# Side-chain recognition between a minibinder and antitoxin HigA-1

The target was the bacterial antitoxin HigA-1.

Target sequence: MRKTKRRPVSVGEMLKVEFLEPMGITSKALAEAMGVHRNTVSNLINGGVLTAPVAIKLAAALGNTPEFWLNIQHAVDLWDTRNRYQEEAKFVKPLFVSLEQSART

Starting binder sequence: SSEYLRLMKIFAKTFEDLGLFELLPEEVDDEDIEEIMEEVKEKLGEDEDSEVYQFTRRMVLFMFGFDDDQ

Predicted starting complex, target first:
Amino acid sequence: MRKTKRRPVSVGEMLKVEFLEPMGITSKALAEAMGVHRNTVSNLINGGVLTAPVAIKLAAALGNTPEFWLNIQHAVDLWDTRNRYQEEAKFVKPLFVSLEQSART
Amino acid sequence: SSEYLRLMKIFAKTFEDLGLFELLPEEVDDEDIEEIMEEVKEKLGEDEDSEVYQFTRRMVLFMFGFDDDQ
């Protein structure tokens, strides 16, 4: 086996590759079924963040569960958080000294 | 199709039950995939020739960024 990607599959990638393309569903048709503007679907396909209201509509349109889509988004968020935490956390003042830090000072 | 959606639901349930959504692709190597697929086979009660096993395997490889070119 050869690994082709290091980051988690996005909601948009799952939607496009495993739902829209195999089922012959256009982005326009999905947006109409969901009752949303076409930009909602195109933003997801382009890597946009899935929100709970959109996940409900997406699952209803496709016949699966909101949890399926939200679990995928969670993996992306976890990956993004782990990659950004050290850089962004250094600009935040902790409210409490950790027990680990106290033991070392 | 209804059969495709059925397979997707089985994959999704299995992936969730095995705690795989909490794993990042960078944490998963070829040996981990082999171990995962052994757990999948036991959980599903399916042999490697079954459509359910092969669909789930393809989706696991997809989720962790592996290319099934073998």

Every structure and binding outcome described here was predicted by computation, and none was measured.

## Trial 1: F66->D

Binder F66, in the C-terminal loop, only grazed target R2, K3 and T4. Under F66->D, predicted binding to the target was improved, and the variant became the current lead.

D66 formed a salt bridge with target R6. An acidic side chain probably suited this basic stretch of the target better than a loosely placed ring. Elsewhere, binder M8 gained contact with target E18 and binder L24 with target A75, while binder F21 exchanged target I72 for F68.

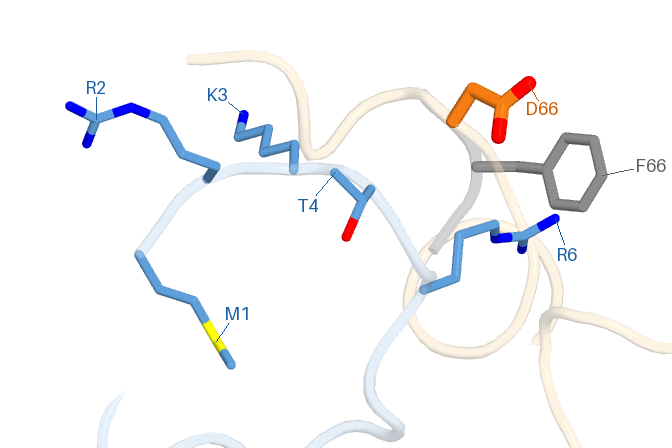
F66->D, with the old side chain in gray, the new one in orange, and target residues including R2, K3, T4 and R6 in blue. In every panel, a dashed line is a polar contact in that particular model; some don't hold up in repeat predictions, and the text doesn't count them.

## Trial 2: A12->E

Binder A12, in helix 1, rested against target F68. Once A12->E was introduced, the design was predicted to be a weaker binder than the current lead, and the edit was dropped.

E12 still touched target F68 and added packing and a hydrogen bond with target N64, but binder M63 lost contact with target M14. In this setting, the new polar contact may not have repaid that loss and the cost of partly shielding a carboxylate from water.

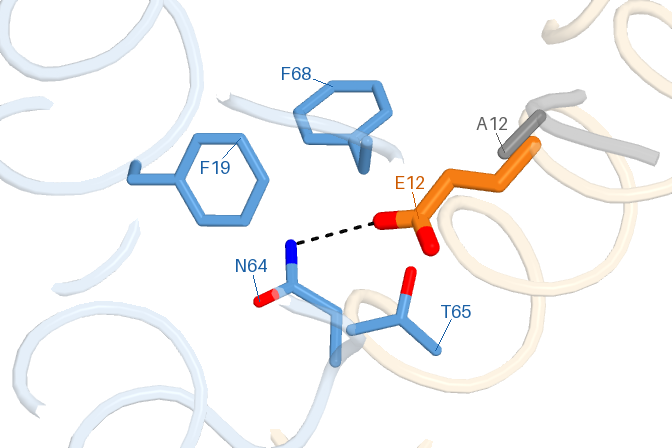
A12->E beside target F19, N64, T65 and F68.

## Trial 3: V28->D

Binder V28 lay in the loop after helix 2 and had no lasting contact with the target. Modeling suggested that, upon V28->D, the binder lost a great deal of affinity, so the current lead stood.

D28 also lacked a stable target partner, yet the binder shifted. Its L24 left target A75 and W79, its P25 moved from target R6 to W79 and R82, and its L23 reached target P8. The effect was presumably indirect, with valine supporting the loop in a way that aspartate could not.

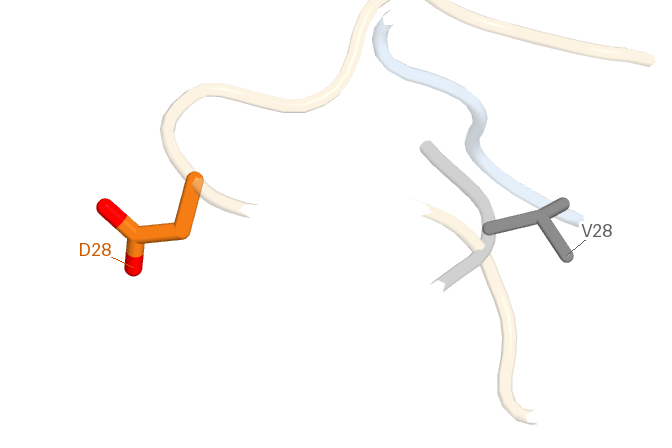
V28->D, with the old binder superimposed on the new pose and no target residue near enough to draw.

## Trial 4: L24->W/F62->L

Binder L24, in helix 2, touched target A75, L78, W79 and R82, while binder F62, in helix 4, covered target V9, M14, V17 and E18. The L24->W/F62->L change was predicted to hurt binding severely and was not kept.

In an altered pose, W24 touched target P8 and A75, and L62 reached only target V9 and E18. Leucine probably covered too little of the surface under the original ring, and the bulky tryptophan may have displaced helix 2. The two effects could not be separated.

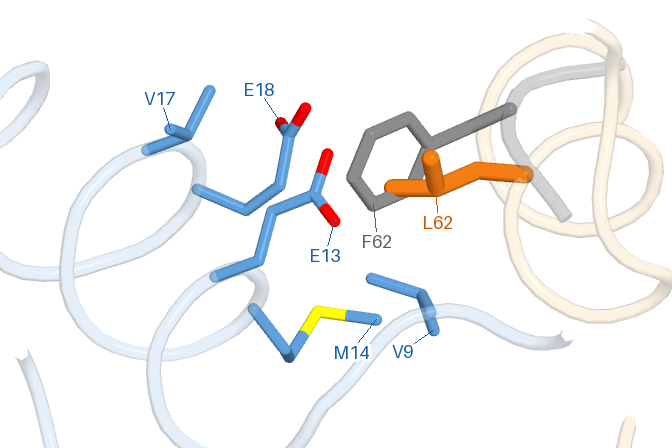
F62->L with target V9, E13, M14, V17 and E18.

## Trial 5: S2->E

Binder S2, at the start of helix 1, had no persistent target partner. The modeled complex with the S2->E variant was about as tight as that with the current lead, which stayed in place.

E2 did not engage the target either, which probably explained why the added charge was tolerated.

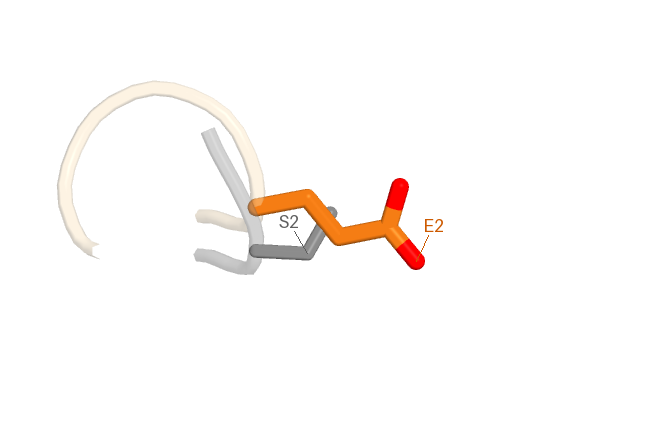
S2->E, with no target residue close enough to show.

## Trial 6: D68->H

Binder D68, in the C-terminal loop, made no sustained contact with the target. With D68->H installed, the design was predicted to be a roughly equivalent binder, and the current lead was retained.

H68 just brushed target T4. So light a contact near the end of the chain probably contributed little.

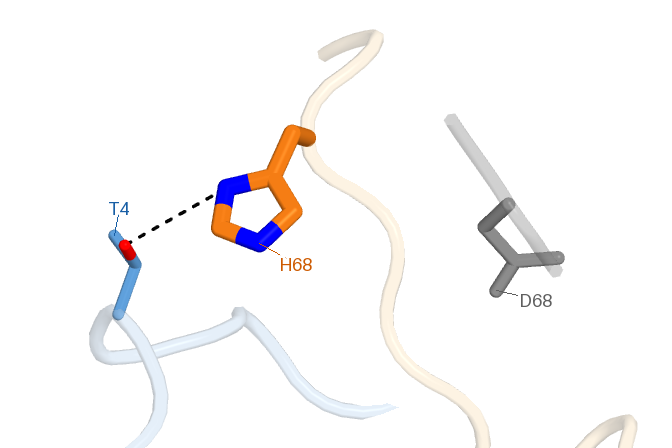
D68->H near target T4, with the old binder superimposed on the new pose.

## Trial 7: F21->V/F64->Y

Binder F21, in helix 2, lay against target F68 and N71, whereas binder F64, in helix 4, only skimmed target R6. Under F21->V/F64->Y, predicted binding was greatly impaired, and both edits were discarded.

The variant could not be placed reliably on the target, so its contacts were unknown. Valine may have been too short to replace the ring at position 21, although the added hydroxyl at position 64 could also have interfered.

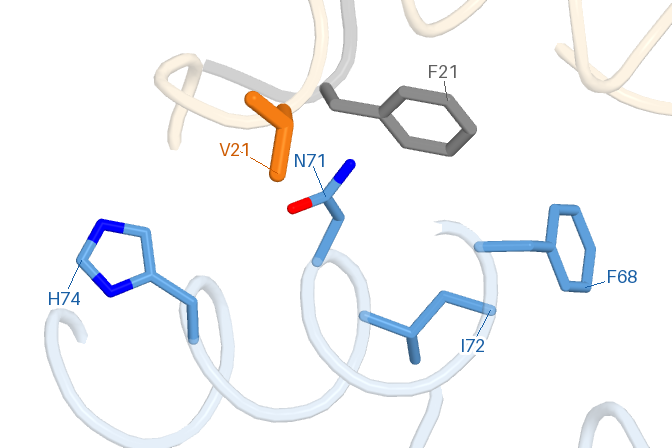
F21->V with target F68, N71, I72 and H74.

## Trial 8: S1->Y

Binder S1, at the N-terminal tip, was in marginal contact with target M23. Once S1->Y was introduced, the design became a weaker binder in the prediction, and serine was kept.

Y1 settled against target M23, but the pose moved. Binder L24 traded target L78 and W79 for P8, and binder P25 traded target R6 for A75 and L78. The added packing brought no net benefit, for reasons these contacts did not make clear.

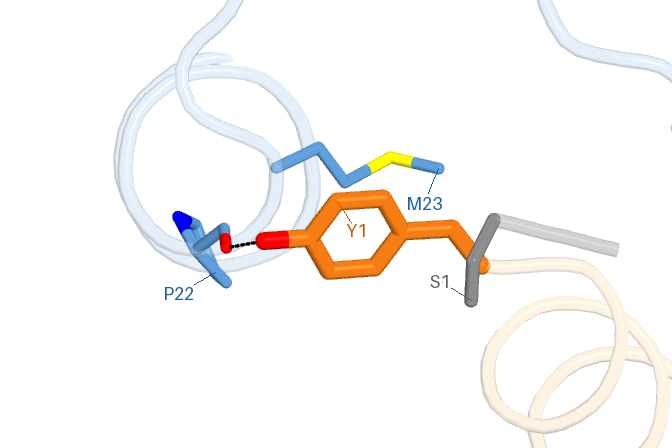
S1->Y beside target P22 and M23.

## Trial 9: F21->A/M59->L

Binder F21 contacted target F68 and N71, and binder M59, in helix 4, contacted target M14 and E18. Modeling suggested that, upon F21->A/M59->L, the binder lost much of its affinity. Neither edit was carried forward.

L59 kept both partners, whereas A21 held only target N71. As the pose changed, binder A12 also lost target F68, and binder L24 lost target L78 and W79. Removal of the ring was the likelier cause, though this pair of edits did not isolate it.

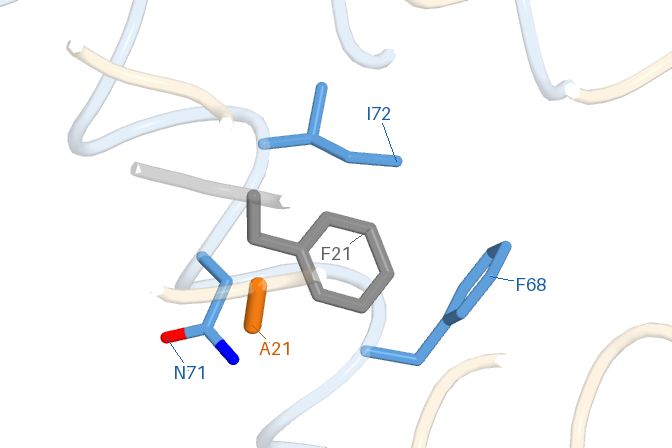
F21->A with target F68, N71 and I72.

## Trial 10: L7->N/A12->E

In binder helix 1, L7 had no regular contact with the target, and A12 touched target F68. The L7->N/A12->E change was predicted to help binding, and the variant, which also carried D66, became the current lead.

N7 did not engage the target, while E12 again packed against target N64 and F68 and hydrogen-bonded to N64. This time the pose shifted. Binder P25 left target R6 for A75 and L78 and made a backbone hydrogen bond to target R82, as binder L24 released target L78 and W79.

A12->E alone had been unfavorable on the same background, so adding L7->N made the difference, perhaps by changing how helix 1 sat. Whether N7 would have helped without E12 was not tested.

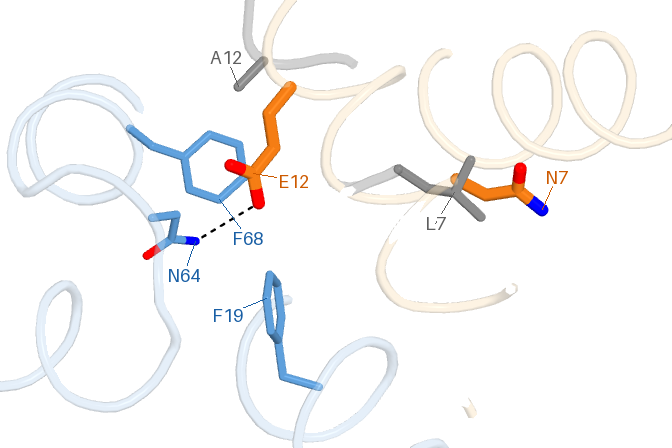
L7->N/A12->E with target F19, N64 and F68.

## Trial 11: M8->L/F62->N

Binder M8, in helix 1, leaned on target E18 and F19, and binder F62 spanned target V9, E13, M14, V17 and E18. The M8->L/F62->N variant was predicted to bind far less tightly than the current lead and was set aside.

No dependable arrangement of the complex emerged. A small polar amide was probably a poor substitute for the broad nonpolar face of F62, in keeping with trial 4, but the branched leucine at position 8 may have shared responsibility.

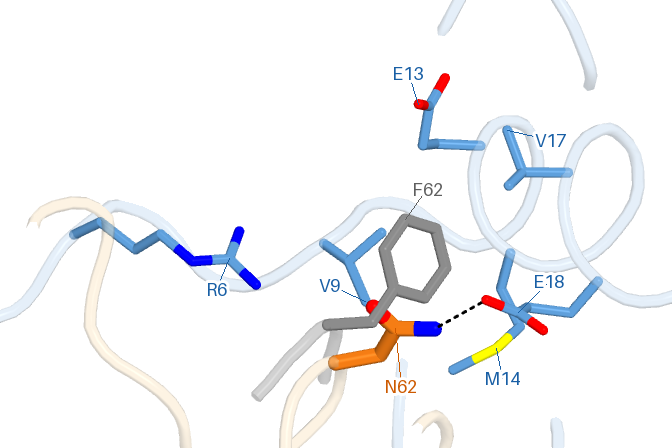
F62->N with target R6, V9, E13, M14, V17 and E18.

## Trial 12: D66->F

Binder D66 held the salt bridge from the C-terminal loop to target R6. With D66->F installed, the design was computed to be an inferior binder, so aspartate stayed.

F66 packed against target R6 but could not pair with its charge. The pose shifted, and although binder E27 gained a salt bridge with target R82, binder L24 and P25 both lost target A75. Together with trial 1, this suggested that charge complementarity was worth more here than aromatic packing.

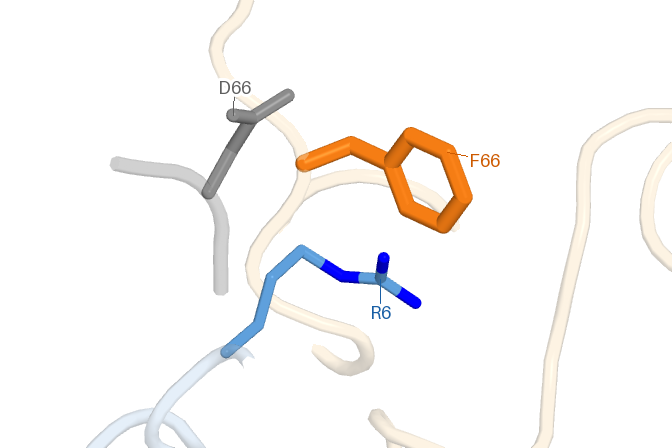
D66->F beside target R6.

## Trial 13: F21->W

The ring of binder F21 sat against target F68 and N71. Under F21->W, predicted binding was impaired, and the current lead was unchanged.

W21 kept both contacts and added target I72. However, binder E12 lost its hydrogen bond and packing with target N64, and binder M8 lost target E18. The larger ring seemed to fit only at the expense of contacts made by helix 1.

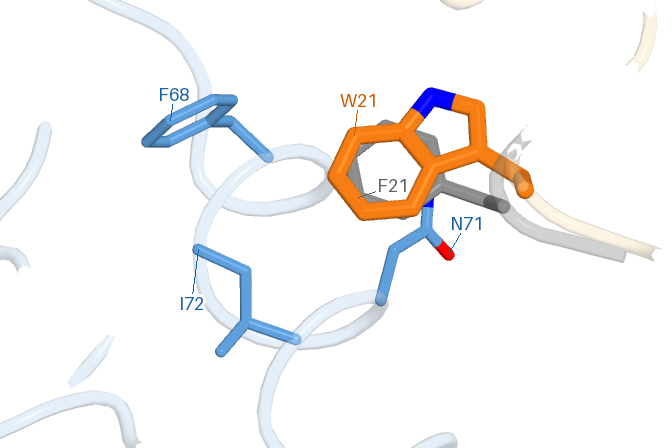
F21->W with target F68, N71 and I72.

## Trial 14: F21->H/I33->V

Binder F21 touched target F68 and N71, while binder I33, in helix 3, had no stable contact with the target. Once F21->H/I33->V was introduced, the modeled design became a much weaker binder, and the edits were dropped.

H21 retained target N71 but lost F68, and V33 remained off the interface. The smaller, more polar imidazole probably matched target F68 poorly, although an effect of V33 on the binder's own packing could not be excluded.

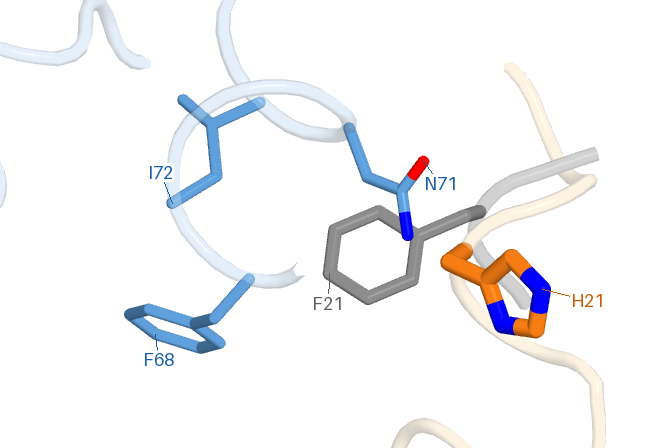
F21->H with target F68, N71 and I72.

## Trial 15: E12->V/D29->T

Binder E12 touched target F68 and N64, hydrogen-bonding to the latter, and binder D29, in the loop after helix 2, lay against target K3. Modeling suggested that, upon E12->V/D29->T, the binder lost affinity, so the current lead remained.

V12 touched only target F68, T29 scarcely reached target R6, and binder M8 lost target E18. The missing hydrogen bond and the removal of an acid near the target's basic N-terminus were both plausible causes.

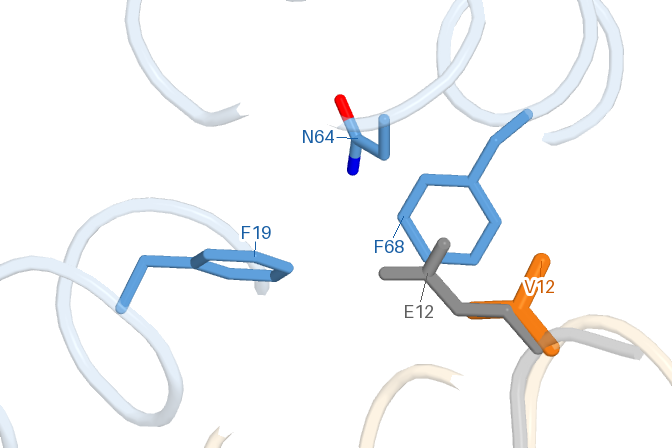
E12->V with target F19, N64 and F68.

## Trial 16: E16->H/F21->W

Binder E16, in helix 1, had no lasting target partner, while binder F21 met target F68 and N71. The E16->H/F21->W change was predicted to hurt binding and was not adopted.

H16 stayed off the interface. W21 added target I72, and binder E12 again lost its hold on target N64. The resemblance to trial 13 suggested that tryptophan was enough to explain the result.

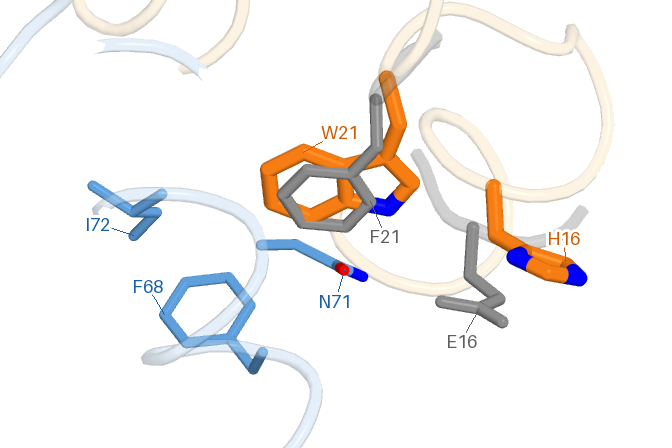
E16->H/F21->W with target F68, N71 and I72.

## Trial 17: M63->A

Binder M63, in helix 4, touched target M14 and I72 and shared a backbone hydrogen bond with target V9. The M63->A variant was predicted to bind about as tightly as the current lead, which kept its methionine.

A63 lost the side-chain packing but preserved the hydrogen bond, and binder F11 gained contact with target M14. The surviving backbone interaction and this compensation probably made the long side chain dispensable.

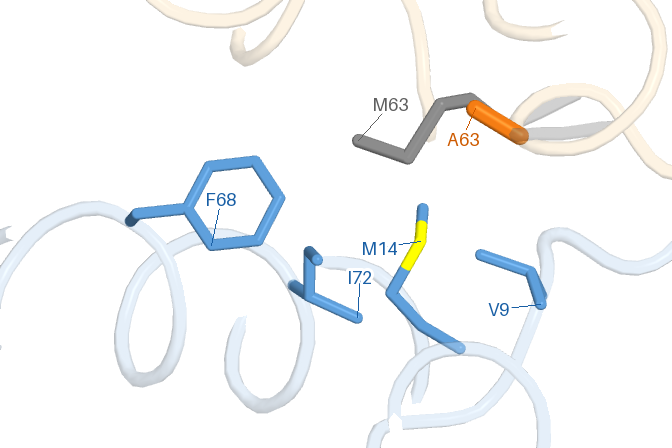
M63->A with target V9, M14, F68 and I72.

## Trial 18: F21->I

Binder F21 linked helix 2 to target F68 and N71. With F21->I installed, the design was expected to be a far inferior binder, and phenylalanine was retained.

I21 touched only target N71. Hydrophobicity alone appeared insufficient, probably because the beta-branched side chain lacked the reach and flat face needed to meet target F68.

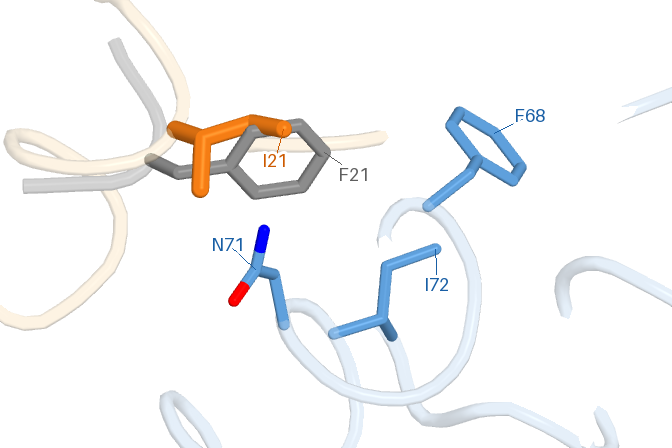
F21->I with target F68, N71 and I72.

## The final design and what the target favors

The best design was the lead from trial 10, which carried L7->N/A12->E/F66->D and was predicted to bind far better than the starting binder.

Final binder sequence: SSEYLRNMKIFEKTFEDLGLFELLPEEVDDEDIEEIMEEVKEKLGEDEDSEVYQFTRRMVLFMFGDDDDQ

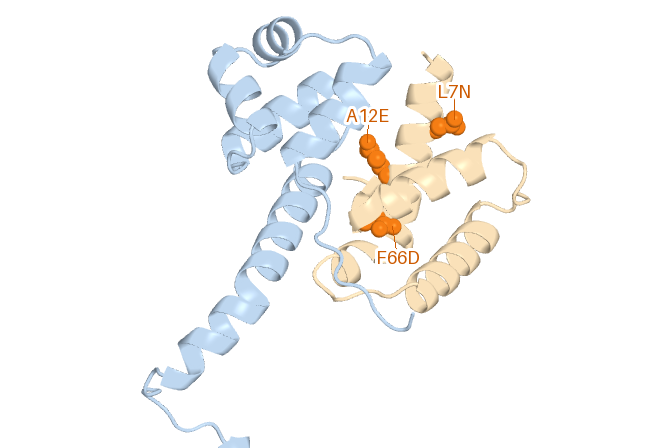
The whole final complex, with the target in pale blue, the binder in pale orange, and the side chains changed by L7->N/A12->E/F66->D as orange spheres.

The predictions favored phenylalanine at two binder positions. At position 21 it met target F68 and N71: tryptophan was worse, and every variant with a smaller residue was far worse. At position 62 it covered target V9, E13, M14, V17 and E18, although its importance was inferred only from paired edits. Binder Y4, M8, R58 and M59 also converged on target E18, supplying hydrogen bonds, packing and a salt bridge, but none was tested alone.

Around this core, the predictions favored aspartate at binder position 66, paired with target R6. Glutamate at binder position 12, hydrogen-bonded to target N64, was favored only in the company of binder N7. Binder position 63 bonded to target V9 through its backbone and tolerated alanine, and binder positions 2 and 68 accepted the substitutions tried.

The predictions argued against resizing the ring at binder position 21 and, less directly, against shrinking the one at 62. They also disfavored tyrosine at binder position 1 and aspartate at position 28. An added contact did not guarantee better predicted binding, and even residues outside the interface could change how the binder sat on HigA-1.